User: I want to understand what makes an antibody Fv better against one target, the RlpA-like protein double-psi beta-barrel domain-containing protein from Dothideomycetes. The target sequence, possibly one domain of the protein, is: MAASGTEYSGDLTWYDVGLGACGLTSVDGDHIVAISHVIFDAYSTGNPNTNPLCGKYVTITGKDGQAYQAKVVDRCVGCAEADLDLSHEFFNSVTSNGDGRVAGMSWTWN
The starting design, VH then VL, is: VH: EVQLQQSGAELVKPGASVKLSCTASGFSITDYEIHWVKQRPEKGLEWIGRIIPLDGDTKYDPKFQDKATITADTSSNTAYLQLSSLTSEDTAVYYCAGERHNARTYWGQGTTLTVSS VL: DIQMTQSPASLSASVGETVTITCRASGNINKYLAWYQQKQGKSPQLLVYNANRLADGVPSRFSGSGSGTQYSLKINSLQPEDFGSYYCQHNTYTQWTFGGGTKLEIK

The predicted pose of the binder on its target:
Amino acid sequence: MAASGTEYSGDLTWYDVGLGACGLTSVDGDHIVAISHVIFDAYSTGNPNTNPLCGKYVTITGKDGQAYQAKVVDRCVGCAEADLDLSHEFFNSVTSNGDGRVAGMSWTWN
Amino acid sequence: EVQLQQSGAELVKPGASVKLSCTASGFSITDYEIHWVKQRPEKGLEWIGRIIPLDGDTKYDPKFQDKATITADTSSNTAYLQLSSLTSEDTAVYYCAGERHNARTYWGQGTTLTVSS
Amino acid sequence: DIQMTQSPASLSASVGETVTITCRASGNINKYLAWYQQKQGKSPQLLVYNANRLADGVPSRFSGSGSGTQYSLKINSLQPEDFGSYYCQHNTYTQWTFGGGTKLEIK
Repeated sequence: MAASGTEYSGDLTWYDVGLGACGLTSVDGDHIVAISHVIFDAYSTGNPNTNPLCGKYVTITGKDGQAYQAKVVDRCVGCAEADLDLSHEFFNSVTSNGDGRVAGMSWTWN
Repeated sequence: EVQLQQSGAELVKPGASVKLSCTASGFSITDYEIHWVKQRPEKGLEWIGRIIPLDGDTKYDPKFQDKATITADTSSNTAYLQLSSLTSEDTAVYYCAGERHNARTYWGQGTTLTVSS
Repeated sequence: DIQMTQSPASLSASVGETVTITCRASGNINKYLAWYQQKQGKSPQLLVYNANRLADGVPSRFSGSGSGTQYSLKINSLQPEDFGSYYCQHNTYTQWTFGGGTKLEIK
């Protein structure tokens, strides 16, 4: 399992959410995240629904300095290792209405 | 408008190699997985493998692991399928397809490869 | 690795009939299943994704259902343009598996 307390820095983006790799269906505005395939696939069980990272939480430091919680529900193939892909409305909240891709965002595993 | 445009038909001799291309327009291939699919009438659709163009990660069906090499050139927004040591069994239509987040897929028009002595 | 068993391999039906094509997965695929239609000489066209979601522009006479290991594509009130081949596909983010296909012939 990824270690709690390790700090990551990566880009935040958003995507059109739906049925994710973890077997859950999300809607826009949900506090969820798709993590990079680099991290997700390191824990692969052969069935993405049973990946042990599914359902784990991350804490993201928003542009407003506030802490935002997100549940891992999906896998991102367009993400570098430390990048996160969010629902659109949640992305807007976390990034203070950032423009499509916001670099240098800090986050940790819960 | 999202499109995957594949290279033209190929007629090649047994034992040769061929490199087929699949160019995206309307989106960046670095946001997608690019998959390759073979079709012969008697075998239906067969998955060859895929690439994640952002970092070059590949995965192949074991039956194609010694036959196929999938690459991508992100600067030209193009994925490639190279087939080596061609035999008559490689005669088929080859499709590329793009997928993001296990939802919608976009398919190219297919490339006909004929391997004939 | 998941294997997909599609049946029937071929099917003949008249215009106006309702037909059902099935796929069985060797293990629980939790609705990660798509259905494609392919006309001769054309690329596969997505009909249904995530087991029961109709793709944009697909007529409502098509529907998908199922869960776990058992999935079906139903075509109500067959039209002449529905003949062709149909494939189910299990699509994980890391690999794809196709069913063997069903050739639908219109009488």
How does it sit?

Reply: Everything here, poses and binding changes alike, is a computational model's prediction, not an observation. Residues are counted sequentially along each chain. In the modelled pose, the binder covers target loops plus parts of nearby strands and a helix. On VH, E33 forms a salt bridge with target R75, I52 packs against H37 and V77, L54 covers G78 and C79, and D55 hydrogen-bonds to H37. R100 pairs with D85, and H101 reaches Y15, C76 and D85. On VL, N30 and Y32 meet N49, Y32 also lies along L19, G20 and A21, N50 touches L19, and Y93 contacts A21, R75 and D74.

User: Take VL T94N first. T94 only grazes target D41 and R75. In terms of binding, is this design an improvement or a regression?

Reply: Neither; it is predicted to perform on par, so the working design keeps T94. N94 still just brushes R75. Swapping one small polar side chain for another probably changes too little to matter.

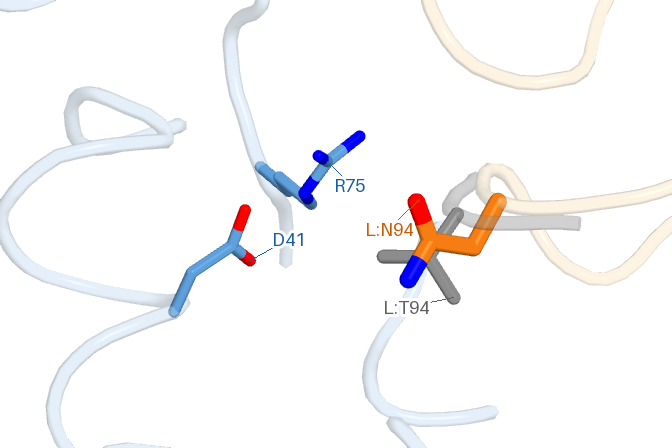
Close-up of VL T94N near target D41 and R75, with the old side chain in gray, the new one in orange and the target's residues in blue. Here and below, any dashes link polar atoms that lie close in one sampled model; the discussion ignores those that don't recur across predictions.

User: Next is VL Y32T. Y32 packs on L19, G20, A21 and N49, and its side chain hydrogen-bonds to N49 and to the backbone of G20, A21 and G23. Does the substitution bind more tightly than the working design?

Reply: No, just as tightly, by the model's estimate, and Y32 stays. That is surprising, because T32 merely grazes N49. The contacts don't explain why so large a loss costs nothing here.

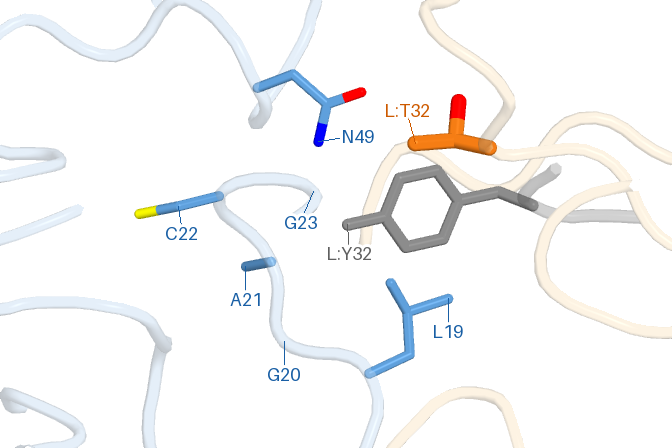
Close-up of VL Y32T with target residues L19, G20, A21, C22, G23 and N49.

User: What's the binding verdict on VH L54P, where L54 packs on G78 and C79?

Reply: Unfavorable: much weaker binding is predicted, and L54 remains. The model finds no placement for P54 that it can trust, so there are no new contacts to read. Proline's rigid ring may not suit this loop position.

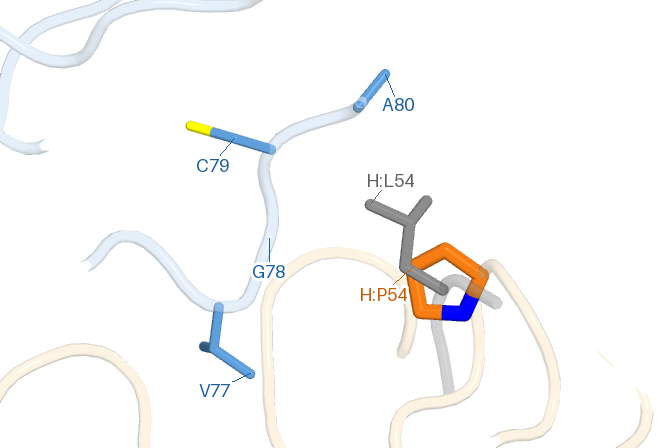
Close-up of VH L54P with target residues V77, G78, C79 and A80.

User: Now a pair, VH I52R + VL T94Y. I52 packs on H37 and V77, while T94 grazes D41 and R75. Would this design bind less well than the working design?

Reply: Yes, less well, according to the prediction, so neither substitution is carried forward. R52 still packs on H37 and V77 and adds a hydrogen bond to H37, but it brings positive charge close to R75. Y94 packs on P48. Elsewhere, VH D31 gains a salt bridge with R101, while E33 loses its salt bridge with R75 and D55 its hydrogen bond to H37. Repulsion between R52 and R75 may contribute, though the pair can't be separated here.

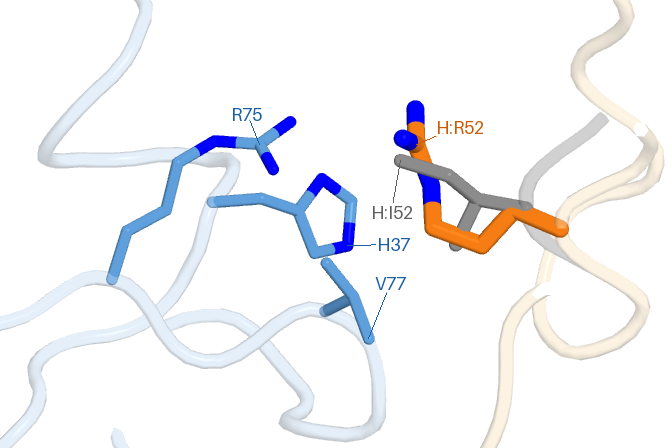
Close-up of VH I52R with target residues H37, R75 and V77.

User: Could VH D31H + Y32M + L54Y boost affinity? D31 grazes V77 and G78, Y32 grazes V77, and L54 packs on G78 and C79.

Reply: No, the model predicts weaker binding, and all three original residues stay. The listed contacts hardly move: H31 and M32 graze the same target residues, and Y54 still packs on G78 and C79. They don't explain the predicted loss, nor which substitution causes it.

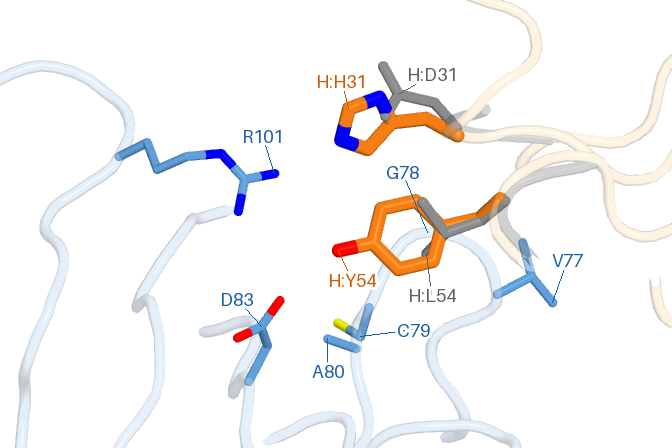
Close-up of VH L54Y and D31H with target residues V77, G78, C79, A80, D83 and R101.

User: Then VH L54A + D55Y. L54 covers G78 and C79, and D55 hydrogen-bonds to H37. Is this design an improvement or a regression?

Reply: A regression, and a large one in the predictions; the working design is unchanged. Neither A54 nor Y55 gets a reliable modelled position. Alanine offers less surface for packing, and tyrosine gives up the aspartate's charge, but the two effects can't be told apart.

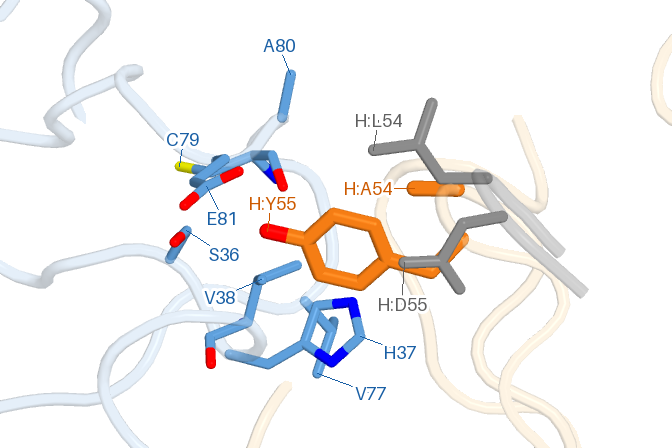
Close-up of VH D55Y and L54A, laid onto the earlier design's pose, with target residues S36, H37, V38, V77, C79, A80 and E81.

User: On VL, T92 only brushes P48. Does T92L bind the target more tightly?

Reply: Yes, more tightly, the model predicts, so L92 joins the working design. L92 now packs on P48, although neighboring Y93 loses its packing on R75. A larger, greasy side chain against a proline plausibly outweighs that loss.

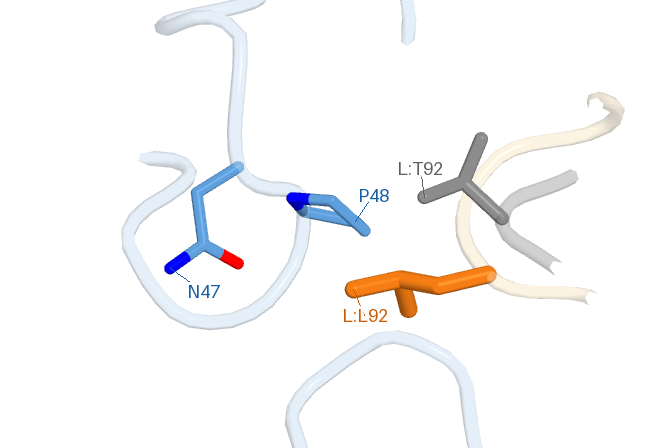
Close-up of VL T92L with target residues N47 and P48.

User: With L92 in place, what's the verdict on VH D57E + VL T94Y? D57 has no steady target contact, and T94 grazes R75.

Reply: Favorable: stronger binding is predicted, and both substitutions are carried forward. E57 hydrogen-bonds to H37, though it also sits near the like-charged D41. Y94 packs on P48 and R75. The longer acid and the broad aromatic ring both add contact, but which matters more is unresolved. T94Y also appeared beside I52R in a design predicted to be weaker, so its partners may matter.

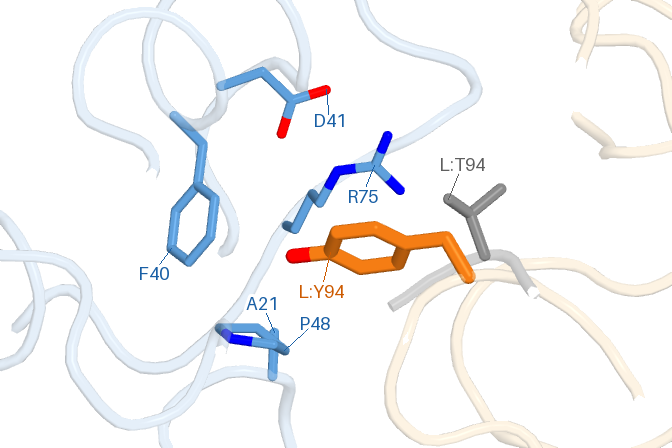
Close-up of VL T94Y with target residues A21, F40, D41, P48 and R75.

User: In this working design, VH D31 forms a salt bridge with target R101. Would D31N bind less well?

Reply: Yes, less well, by prediction, so D31 stays. N31 only grazes V77, G78 and R101. Asparagine is close to aspartate in size but has no negative charge, so the lost salt bridge is the likely reason.

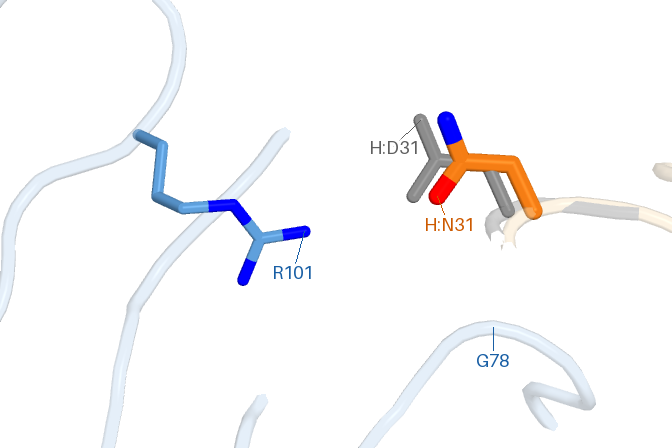
Close-up of VH D31N with target residues G78 and R101.

User: Here is a triple: VH L54R + N102H + VL K31I. L54 packs on G78 and C79, N102 grazes Y15 and D16, and K31 grazes L19. Could it boost affinity?

Reply: Yes, stronger binding is predicted, and all three enter the working design. The side chain of R54 hydrogen-bonds to the backbone of G78 and packs on C79 and A80, despite lying near the like-charged R101. H102 packs on A21, and I31 on L19. VH H101 gains a hydrogen bond to D74 but loses its packing on R75; R100 gives up a hydrogen bond to the W14 backbone, and R104 a salt bridge with D16. The new contacts presumably outweigh these losses, with credit shared among the three.

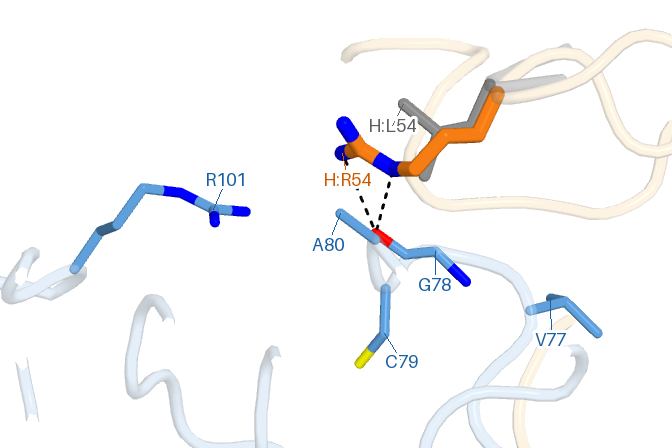
Close-up of VH L54R with target residues V77, G78, C79, A80 and R101.

User: Consider VH H101F + VL Y93K. H101 packs on Y15 and C76 and hydrogen-bonds to D74 and D85, while Y93 packs on N47. Improvement or regression?

Reply: A regression, with far weaker binding predicted, so H101 and Y93 stay. The model can't place either new side chain with confidence. Phenylalanine can't make histidine's side-chain hydrogen bonds to the two acids, which may hurt, but Y93K could be equally responsible.

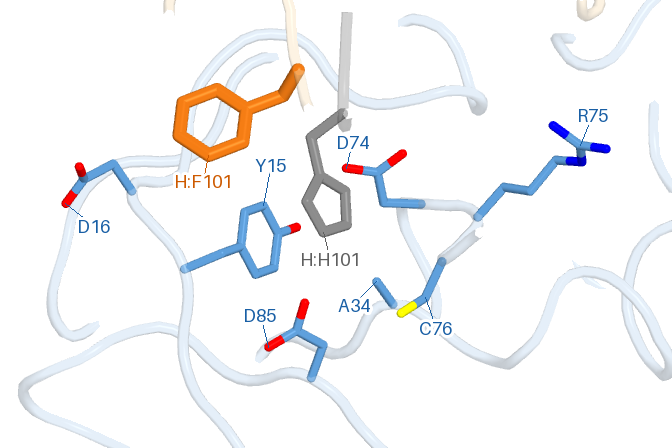
Close-up of VH H101F, laid onto the earlier design's pose, with target residues Y15, D16, A34, D74, R75, C76 and D85.

User: Does VL Y93F + Y94T bind more tightly than the working design? Y93 packs on N47, and Y94 on P48 and R75.

Reply: No, far less tightly in the predictions, and both tyrosines remain. F93 takes up packing on P48 and R75, but T94 has no steady target contact. Losing the large aromatic side chain at 94 is a plausible cause, though the change at 93 clouds the reading.

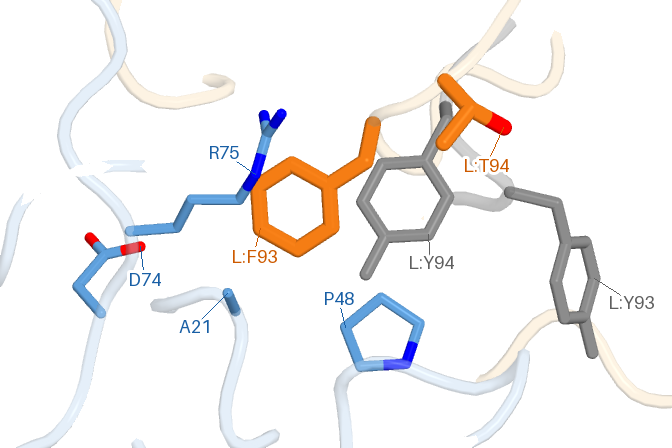
Close-up of VL Y93F and Y94T, with the old binder laid onto the new pose, and target residues A21, P48, D74 and R75.

User: Back to VL Y32, which packs on L19 and hydrogen-bonds through its side chain to N49 and the backbone of G20 and G23. What's the verdict on Y32V?

Reply: Unfavorable: much weaker binding is expected, and Y32 is kept. V32 has no steady target contact. VH H101 also loses its hydrogen bonds to D74 and D85 and its packing on C76, while R100 regains a hydrogen bond to the W14 backbone. Valine can't hydrogen-bond through its side chain, whereas threonine can, which may be part of why Y32T held level in the predictions. That comparison is uncertain, because Y32T was tried in the starting design.

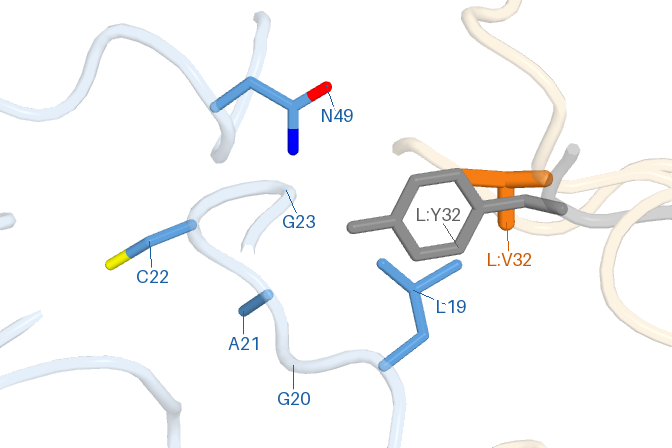
Close-up of VL Y32V with target residues L19, G20, A21, C22, G23 and N49.

User: VH also has a Y32, which grazes V77. Would Y32L bind less well?

Reply: Yes, less well, the model suggests, so VH Y32 stays. L32 grazes V77 just as before, so its own contacts don't explain the drop. Elsewhere, H101 loses its hydrogen bond to D74, a possible contributor, while VL Y93 gains packing on G46.

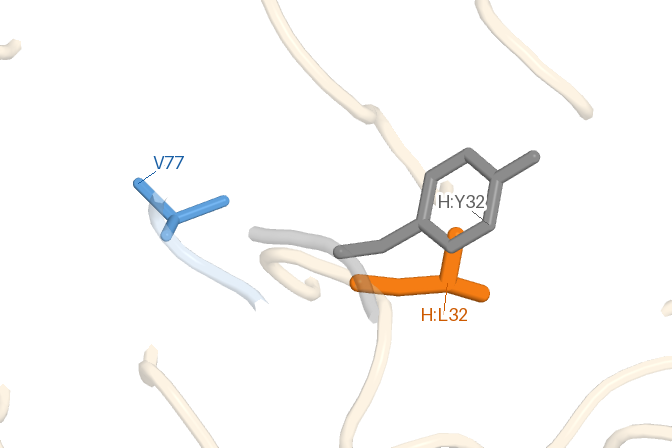
Close-up of VH Y32L with target residue V77.

User: Could VH H102L + VL N30T boost affinity? H102 packs on A21, and N30 hydrogen-bonds to N49.

Reply: No, binding is predicted to be far weaker; H102 and N30 stay. L102 only grazes A21, while T30 keeps the hydrogen bond to N49. R100 even regains its bond to the W14 backbone, and VL Y93 packs on G46 and P48. The weaker A21 contact alone hardly accounts for so large a predicted drop.

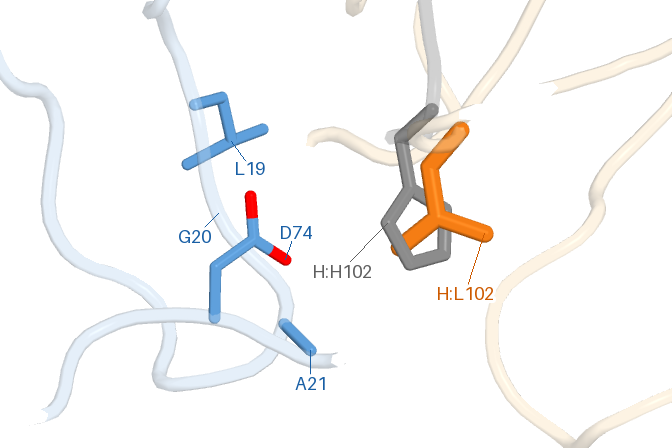
Close-up of VH H102L with target residues L19, G20, A21 and D74.

User: So which design is best overall?

Reply: The one carrying VH L54R + D57E + N102H and VL K31I + T92L + T94Y. It is predicted to bind far better than the starting design, and its modelled interface is confident. Its sequence, VH then VL, is: VH: EVQLQQSGAELVKPGASVKLSCTASGFSITDYEIHWVKQRPEKGLEWIGRIIPRDGETKYDPKFQDKATITADTSSNTAYLQLSSLTSEDTAVYYCAGERHHARTYWGQGTTLTVSS VL: DIQMTQSPASLSASVGETVTITCRASGNINIYLAWYQQKQGKSPQLLVYNANRLADGVPSRFSGSGSGTQYSLKINSLQPEDFGSYYCQHNLYYQWTFGGGTKLEIK

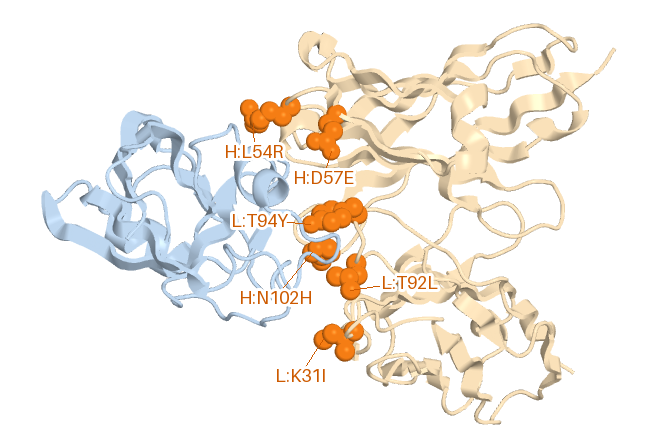
The whole final complex, with the target in pale blue, the binder in pale orange and the side chains that differ from the start as orange spheres.

User: What does this target want from a binder?

Reply: The predictions favor acids on VH facing the target's arginines: D31 for R101, where removing the charge alone is predicted to weaken binding, and E33 for R75, which is never varied. They also favor H101 beside D74 and D85, though its replacement is tested only alongside another change. At VH 54, arginine does well in company, proline fails alone, and alanine and tyrosine appear only in combinations predicted to be weaker. E57 suits H37, and H102 suits A21, again judged only in combinations. VH Y32 is worth keeping, for reasons its contacts don't show.

On VL, a greasy L92 against P48 has the clearest support. Y94 adds aromatic packing on P48 and R75, and I31 covers L19, but neither is isolated. Y32 looks important in the improved design, though threonine is tolerated there at the start. N30 and Y93 are best kept, with less certainty.

What to avoid, on these predictions, is losing the charge at VH 31, proline at VH 54 and valine at VL 32. Extra positive charge at VH 52, near R75, also looks risky, though that rests on a paired change.